Side-chain swaps in a minibinder against a Deinococcus cupin domain protein

The target was a cupin domain-containing protein from Deinococcus, possibly a single domain of it.

Target sequence: MTRLGARRAGRGSAGVEHGPGAGSLRVGESRFGLGTRIERLETHPGADQLTVRADYAPQRRFPPVHLHPAQTEVFTVRSGQLTVWWPDGERVYGAGESFTVRPGTPHAMRNAGPERAVVDWTVSPARRTPELFARIFGARPRPAVVDVLIFVWTVVLSGRFRSEMRLVRGAGPR

Starting binder, 63 residues: MTEEEKKKLLRELIEKAKEAIPIFKDLLDQYAPGASPKYKEKALKAFMRLAAEKVLYDFRKSQ

The site comprised the target's largely hydrophobic helical stretch from A144 to S158 and loops carrying L34, Q59 to P64, G159 and L167 to R169. The binder faced it with two helices. All structures and outcomes here were computed, not measured. Each candidate was made from and compared with the best design so far, called the working design. Swaps always name binder residues.

1. E19→D was predicted to leave binding about unchanged. In helix 1, E19 had rested against target V156, whereas the shorter aspartate only grazed target R169. Glutamate's contact apparently contributed little, and the swap was not kept.

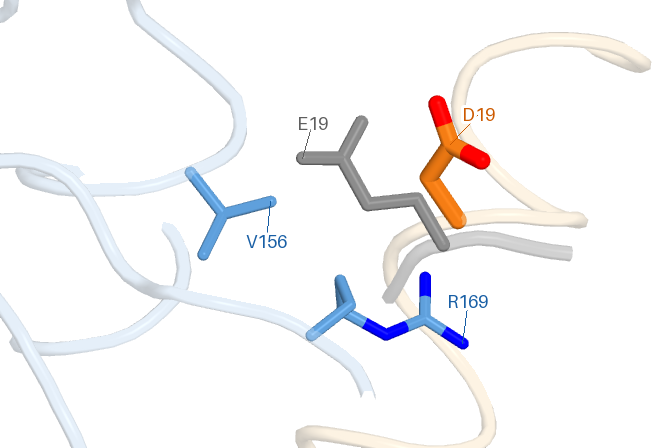
E19→D near target V156 and R169, with the old side chain gray, the new one orange and target residues blue. Throughout, dashed lines are the polar contacts of just the one model drawn; the discussion ignores those that don't recur across predictions.

2. The sequence containing L27→W/Y31→S/A43→F was predicted to bind far more loosely and was discarded. L27 had nestled among target P64, V148 and F151, Y31 had met L34 and V148 and hydrogen-bonded to Q59, and A43 in helix 2 had brushed V145 and L149. The variant could not be placed reliably, so crowding by the new rings and loss of the tyrosine remained only possible explanations.

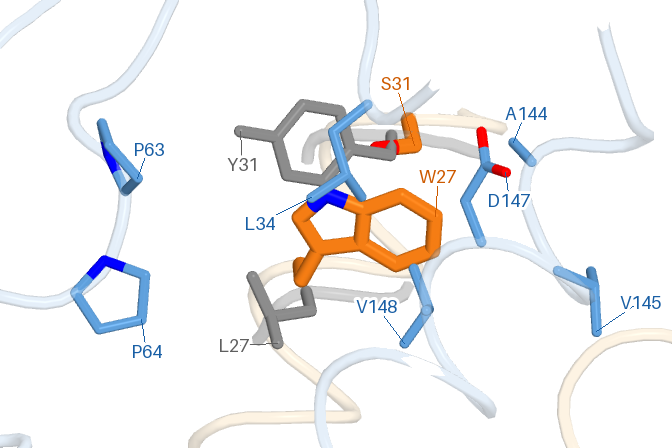
L27→W/Y31→S laid onto the earlier design's pose, near target L34, P64 and V148.

3. A20→Y left the modelled complex about as stable and was not kept. Alanine had skimmed target V152, V156 and L157, while tyrosine pressed against the last two. Binder Q30 gained a hydrogen bond to target Q59, but binder I23 lost V156, suggesting an even trade.

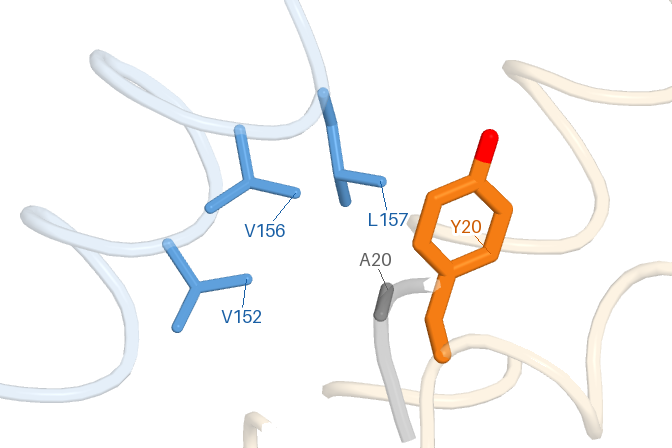
A20→Y with target V152, V156 and L157.

4. In a word, the prediction for Q30→R/Y39→G/A51→V was neutral. Q30 had hydrogen-bonded to the backbone of target R61. Arginine bonded to the F62 backbone instead but brought its positive charge close to R61. In helix 2, glycine gave up the tyrosine's contact with target V145, while V51 leaned on L157. Gains and losses may have cancelled, and none of the swaps was kept.

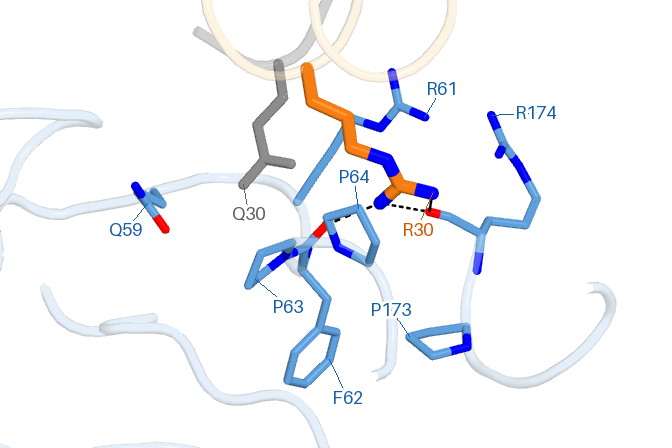
Q30→R beside target Q59, R61 and F62.

5. The computed interaction of the I23→A/F47→Y variant lost much of the working design's strength. I23 had covered target V156 and L167, but alanine scarcely reached P64 and L167. In helix 2, tyrosine retained the phenylalanine's contacts with V152 and L157 but lost L149. Reduced hydrophobic contact or a poorly accommodated hydroxyl could have outweighed the new contacts made by binder Q30 and Y31. Both swaps were dropped.

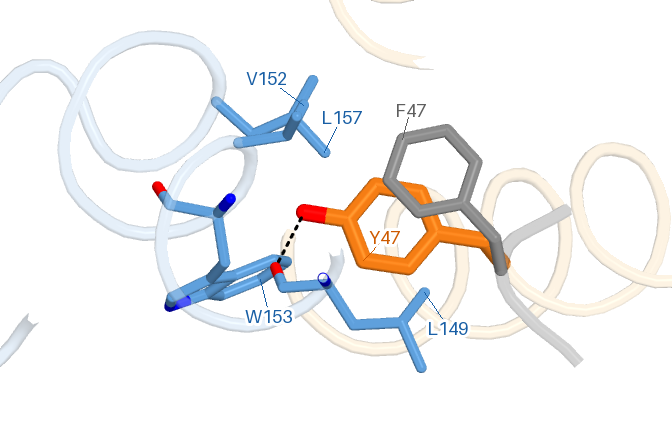
F47→Y among target L149, V152, W153 and L157.

6. For E12→K/S36→D/Y57→E, the predicted change in binding was negligible. Positions 12 and 36 stayed clear of the target before and after. Glutamate lost the contact Y57 had made with target M1, and binder K16 gained a hydrogen bond to the L157 backbone. The M1 contact seemed dispensable, and the working design stood.

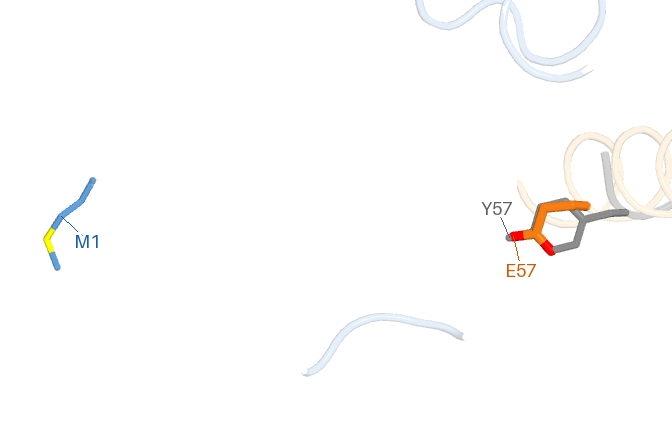
Y57→E with target M1.

7. The sequence containing L27→I bound more loosely in the prediction and was rejected. Isoleucine met the same target residues as leucine, P64, V148 and F151, so the contacts did not explain the loss. Its branch next to the backbone may have suited the pocket or the binder's helix less well.

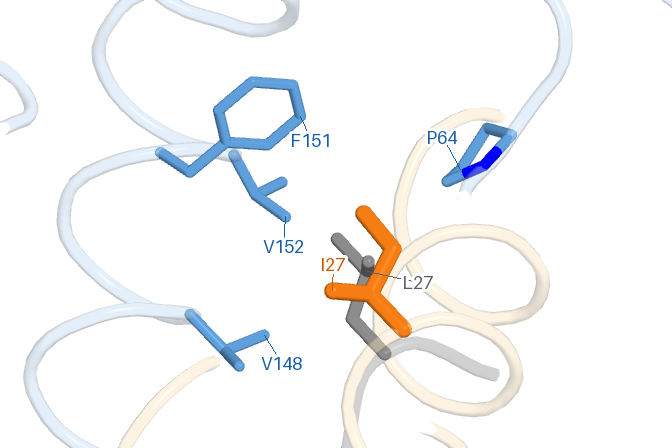
L27→I among target P64, V148, F151 and V152.

8. A43→V left the predicted stability of the complex essentially unchanged. Valine firmed up alanine's faint contacts with target V145 and L149, and binder K16 bonded to the L157 backbone. Binder Y39 lost V145, however, perhaps offsetting these gains. The swap was not kept.

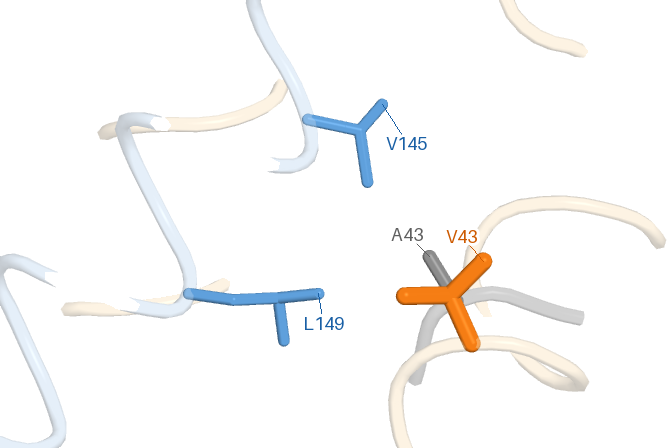
A43→V beside target V145 and L149.

9. The computed verdict on E15→D/L27→M/Q30→V was better, and it became the working design. Position 15 remained off the interface. Methionine kept leucine's three partners, possibly fitting them more easily with its flexible, unbranched chain. Valine exchanged glutamine's hydrogen bond for contact along target R61, F62 and P63, and binder Y31 also reached P63. Broader nonpolar coverage of this loop may have helped, though no swap was isolated.

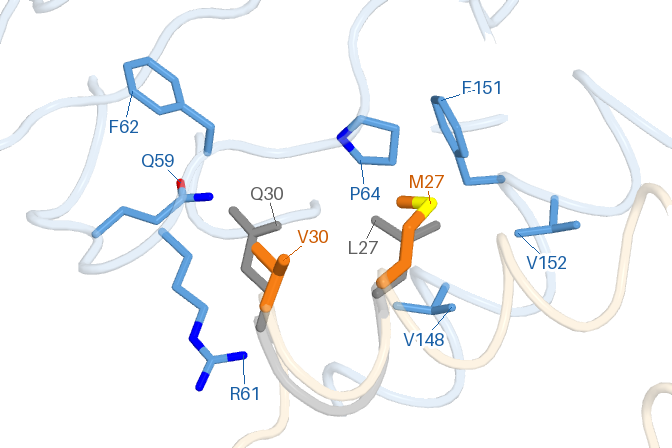
L27→M/Q30→V with target R61, F62, P64, V148 and F151.

10. The A35→L variant's modelled interaction gained strength over the working design, and the swap was carried forward. In the loop between the binder's helices, alanine had made no lasting contact, whereas leucine reached target V145. Binder Y39 let go of that valine, and binder A20 settled against V156. Leucine plausibly offered V145 a better hydrophobic partner.

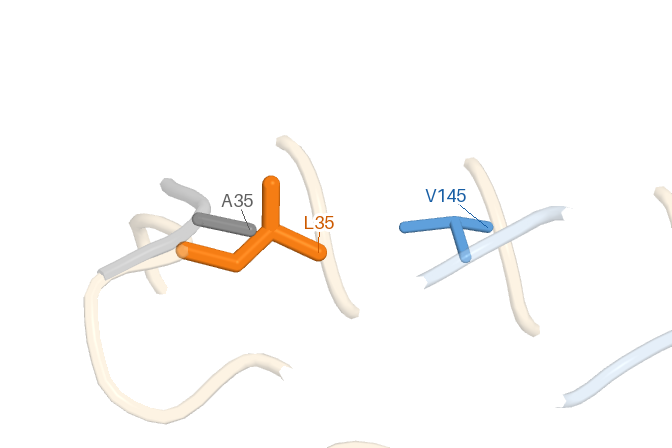
A35→L with target V145.

11. Predicted binding decreased sharply with E19→W/A20→F, and both swaps were discarded. E19 by then only grazed target R169, while tryptophan lay against V156 and R169. Phenylalanine kept alanine's contact with L157 but lost V156. Binder D26 even gained a salt bridge to target R61. Since tyrosine alone had been tolerated at 20, the trouble may have been the tryptophan or two adjacent large rings.

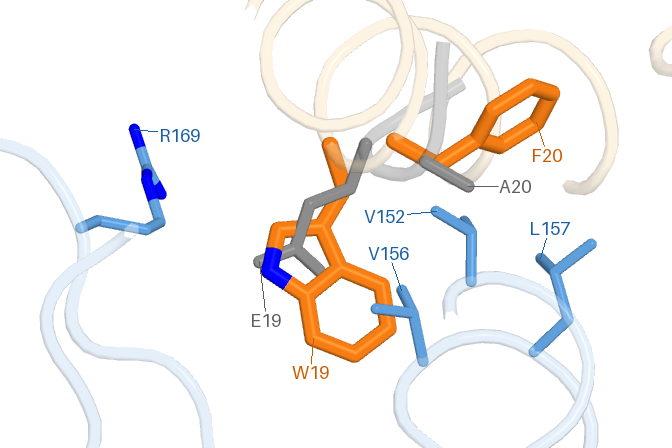
E19→W/A20→F near target V152, V156, L157 and R169.

12. The sequence containing K16→Q/A43→V/F47→I was predicted to bind much more loosely and was dropped. Glutamine nearly lost lysine's hold on target L157, and isoleucine shifted position 47 from V152 and L157 to L149 and V152. V43 again met V145 and L149. Because that valine had been neutral alone, suspicion fell on the other two swaps, both of which withdrew from L157.

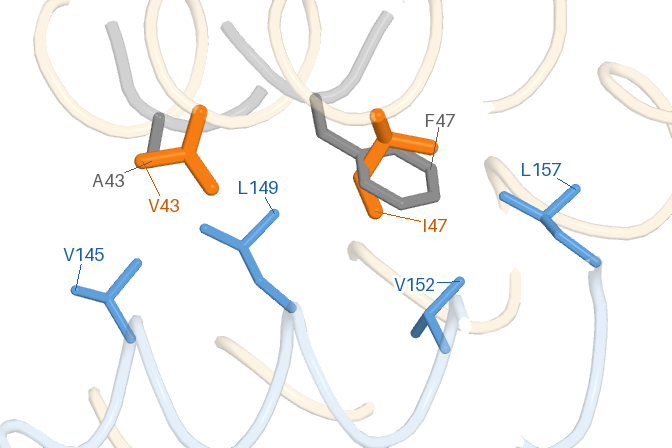
A43→V/F47→I with target V145, L149, V152 and L157.

13. L28→K/L35→Y/F47→W strongly destabilized the modelled complex and was rejected. L28 had covered target V145 and V148, but lysine only brushed V148. Tyrosine retained L35's contact with V145, and tryptophan added L149 to F47's partners. The binder shifted, its A20 losing V156 and its K54 losing L157. A charge facing the valines or excess bulk at 47 could have been responsible.

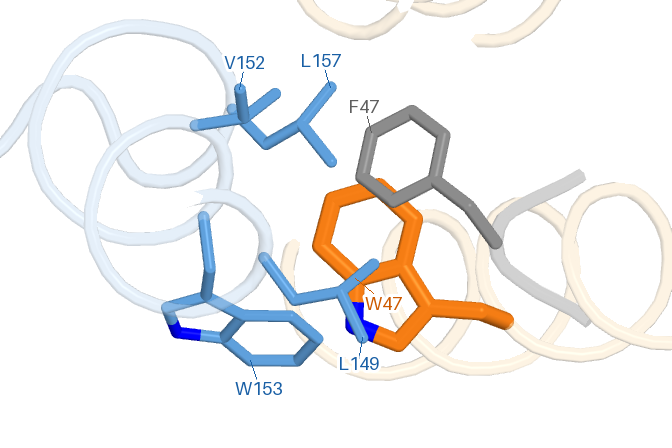
F47→W among target L149, V152, W153 and L157.

14. K16→R/E19→F came out better in the prediction and became the working design. Lysine had simply rested on target L157. Arginine hydrogen-bonded to the backbone of L157 and S158 and touched G159, where a helix end would offer free carbonyl oxygens. Phenylalanine replaced glutamate's faint R169 contact by spanning V156, L167 and R169. Binder F47 gained L149 and A51 gained L157, while I23 lost V156. Either swap, or both, could have supplied the improvement.

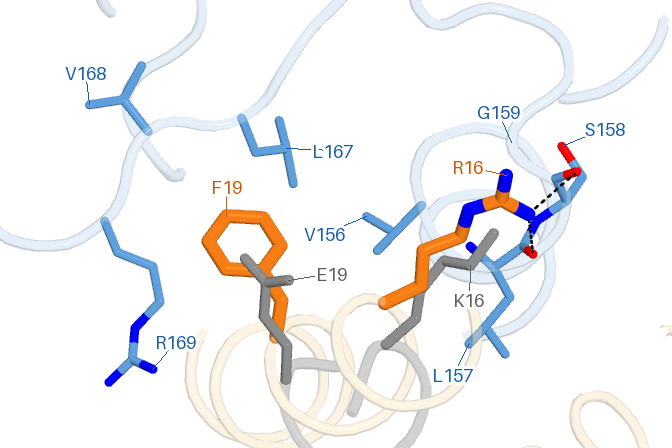
K16→R/E19→F with target V156 to G159, L167 and R169.

15. The predicted interaction of the L50→E variant lost strength against the working design, and the swap was not kept. In helix 2, leucine had lightly touched target L149 and W153. Glutamate lay more firmly against W153, but binder R16 lost its bond to S158. That loss, or a charge beside nonpolar side chains, may have outweighed a new backbone hydrogen bond between binder V30 and target Q59.

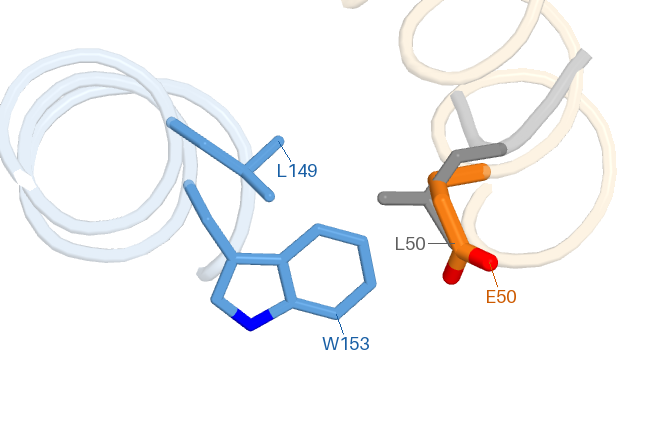
L50→E beside target L149 and W153.

16. D26→E made no appreciable difference to predicted binding and was not kept. Aspartate in helix 1 had lacked a consistent partner, while the longer glutamate reached target P64, apparently to little benefit.

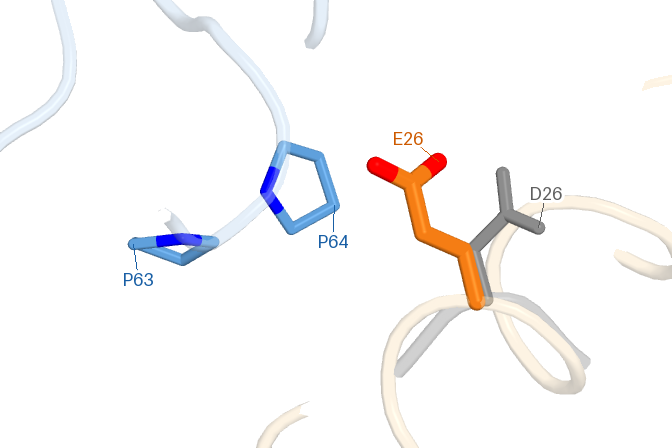
D26→E near target P63 and P64.

The best design was candidate 14, carrying E15→D/K16→R/E19→F/L27→M/Q30→V/A35→L. Its interface was modelled confidently, and it was predicted to bind far better than the start.

Final binder: MTEEEKKKLLRELIDRAKFAIPIFKDMLDVYAPGLSPKYKEKALKAFMRLAAEKVLYDFRKSQ

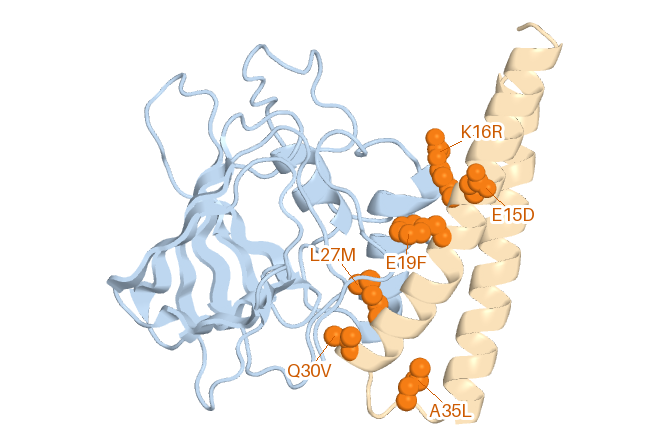
The final complex, with the target pale blue, the binder pale orange and side chains differing from the start as orange spheres.

The predictions favored close-fitting hydrophobic coverage of the target's helical stretch. Binder A20, F24, M27, L28, Y31 and F47 carried it, with A51 and K54 also meeting target L157. Near the helix end, the favored pairing was arginine at 16, donating hydrogen bonds to the target backbone, and phenylalanine at 19, joining I23 against target L167. Along the target's Q59 to P64 loop, it was flexible methionine at 27 with small, nonpolar valine at 30. Leucine at 35 was the only swap to help alone, although its V145 contact was not evident in the final model.

The predictions argued against isoleucine at 27 and glutamate at 50. Less certainly, because these swaps came in groups, they discouraged replacing F47, trimming K16, I23 or Y31, charging position 28, and placing tryptophan at 19 or 27. Added contacts often brought no gain, so the predictions favored side chains that fitted the surface over those that merely touched more of it.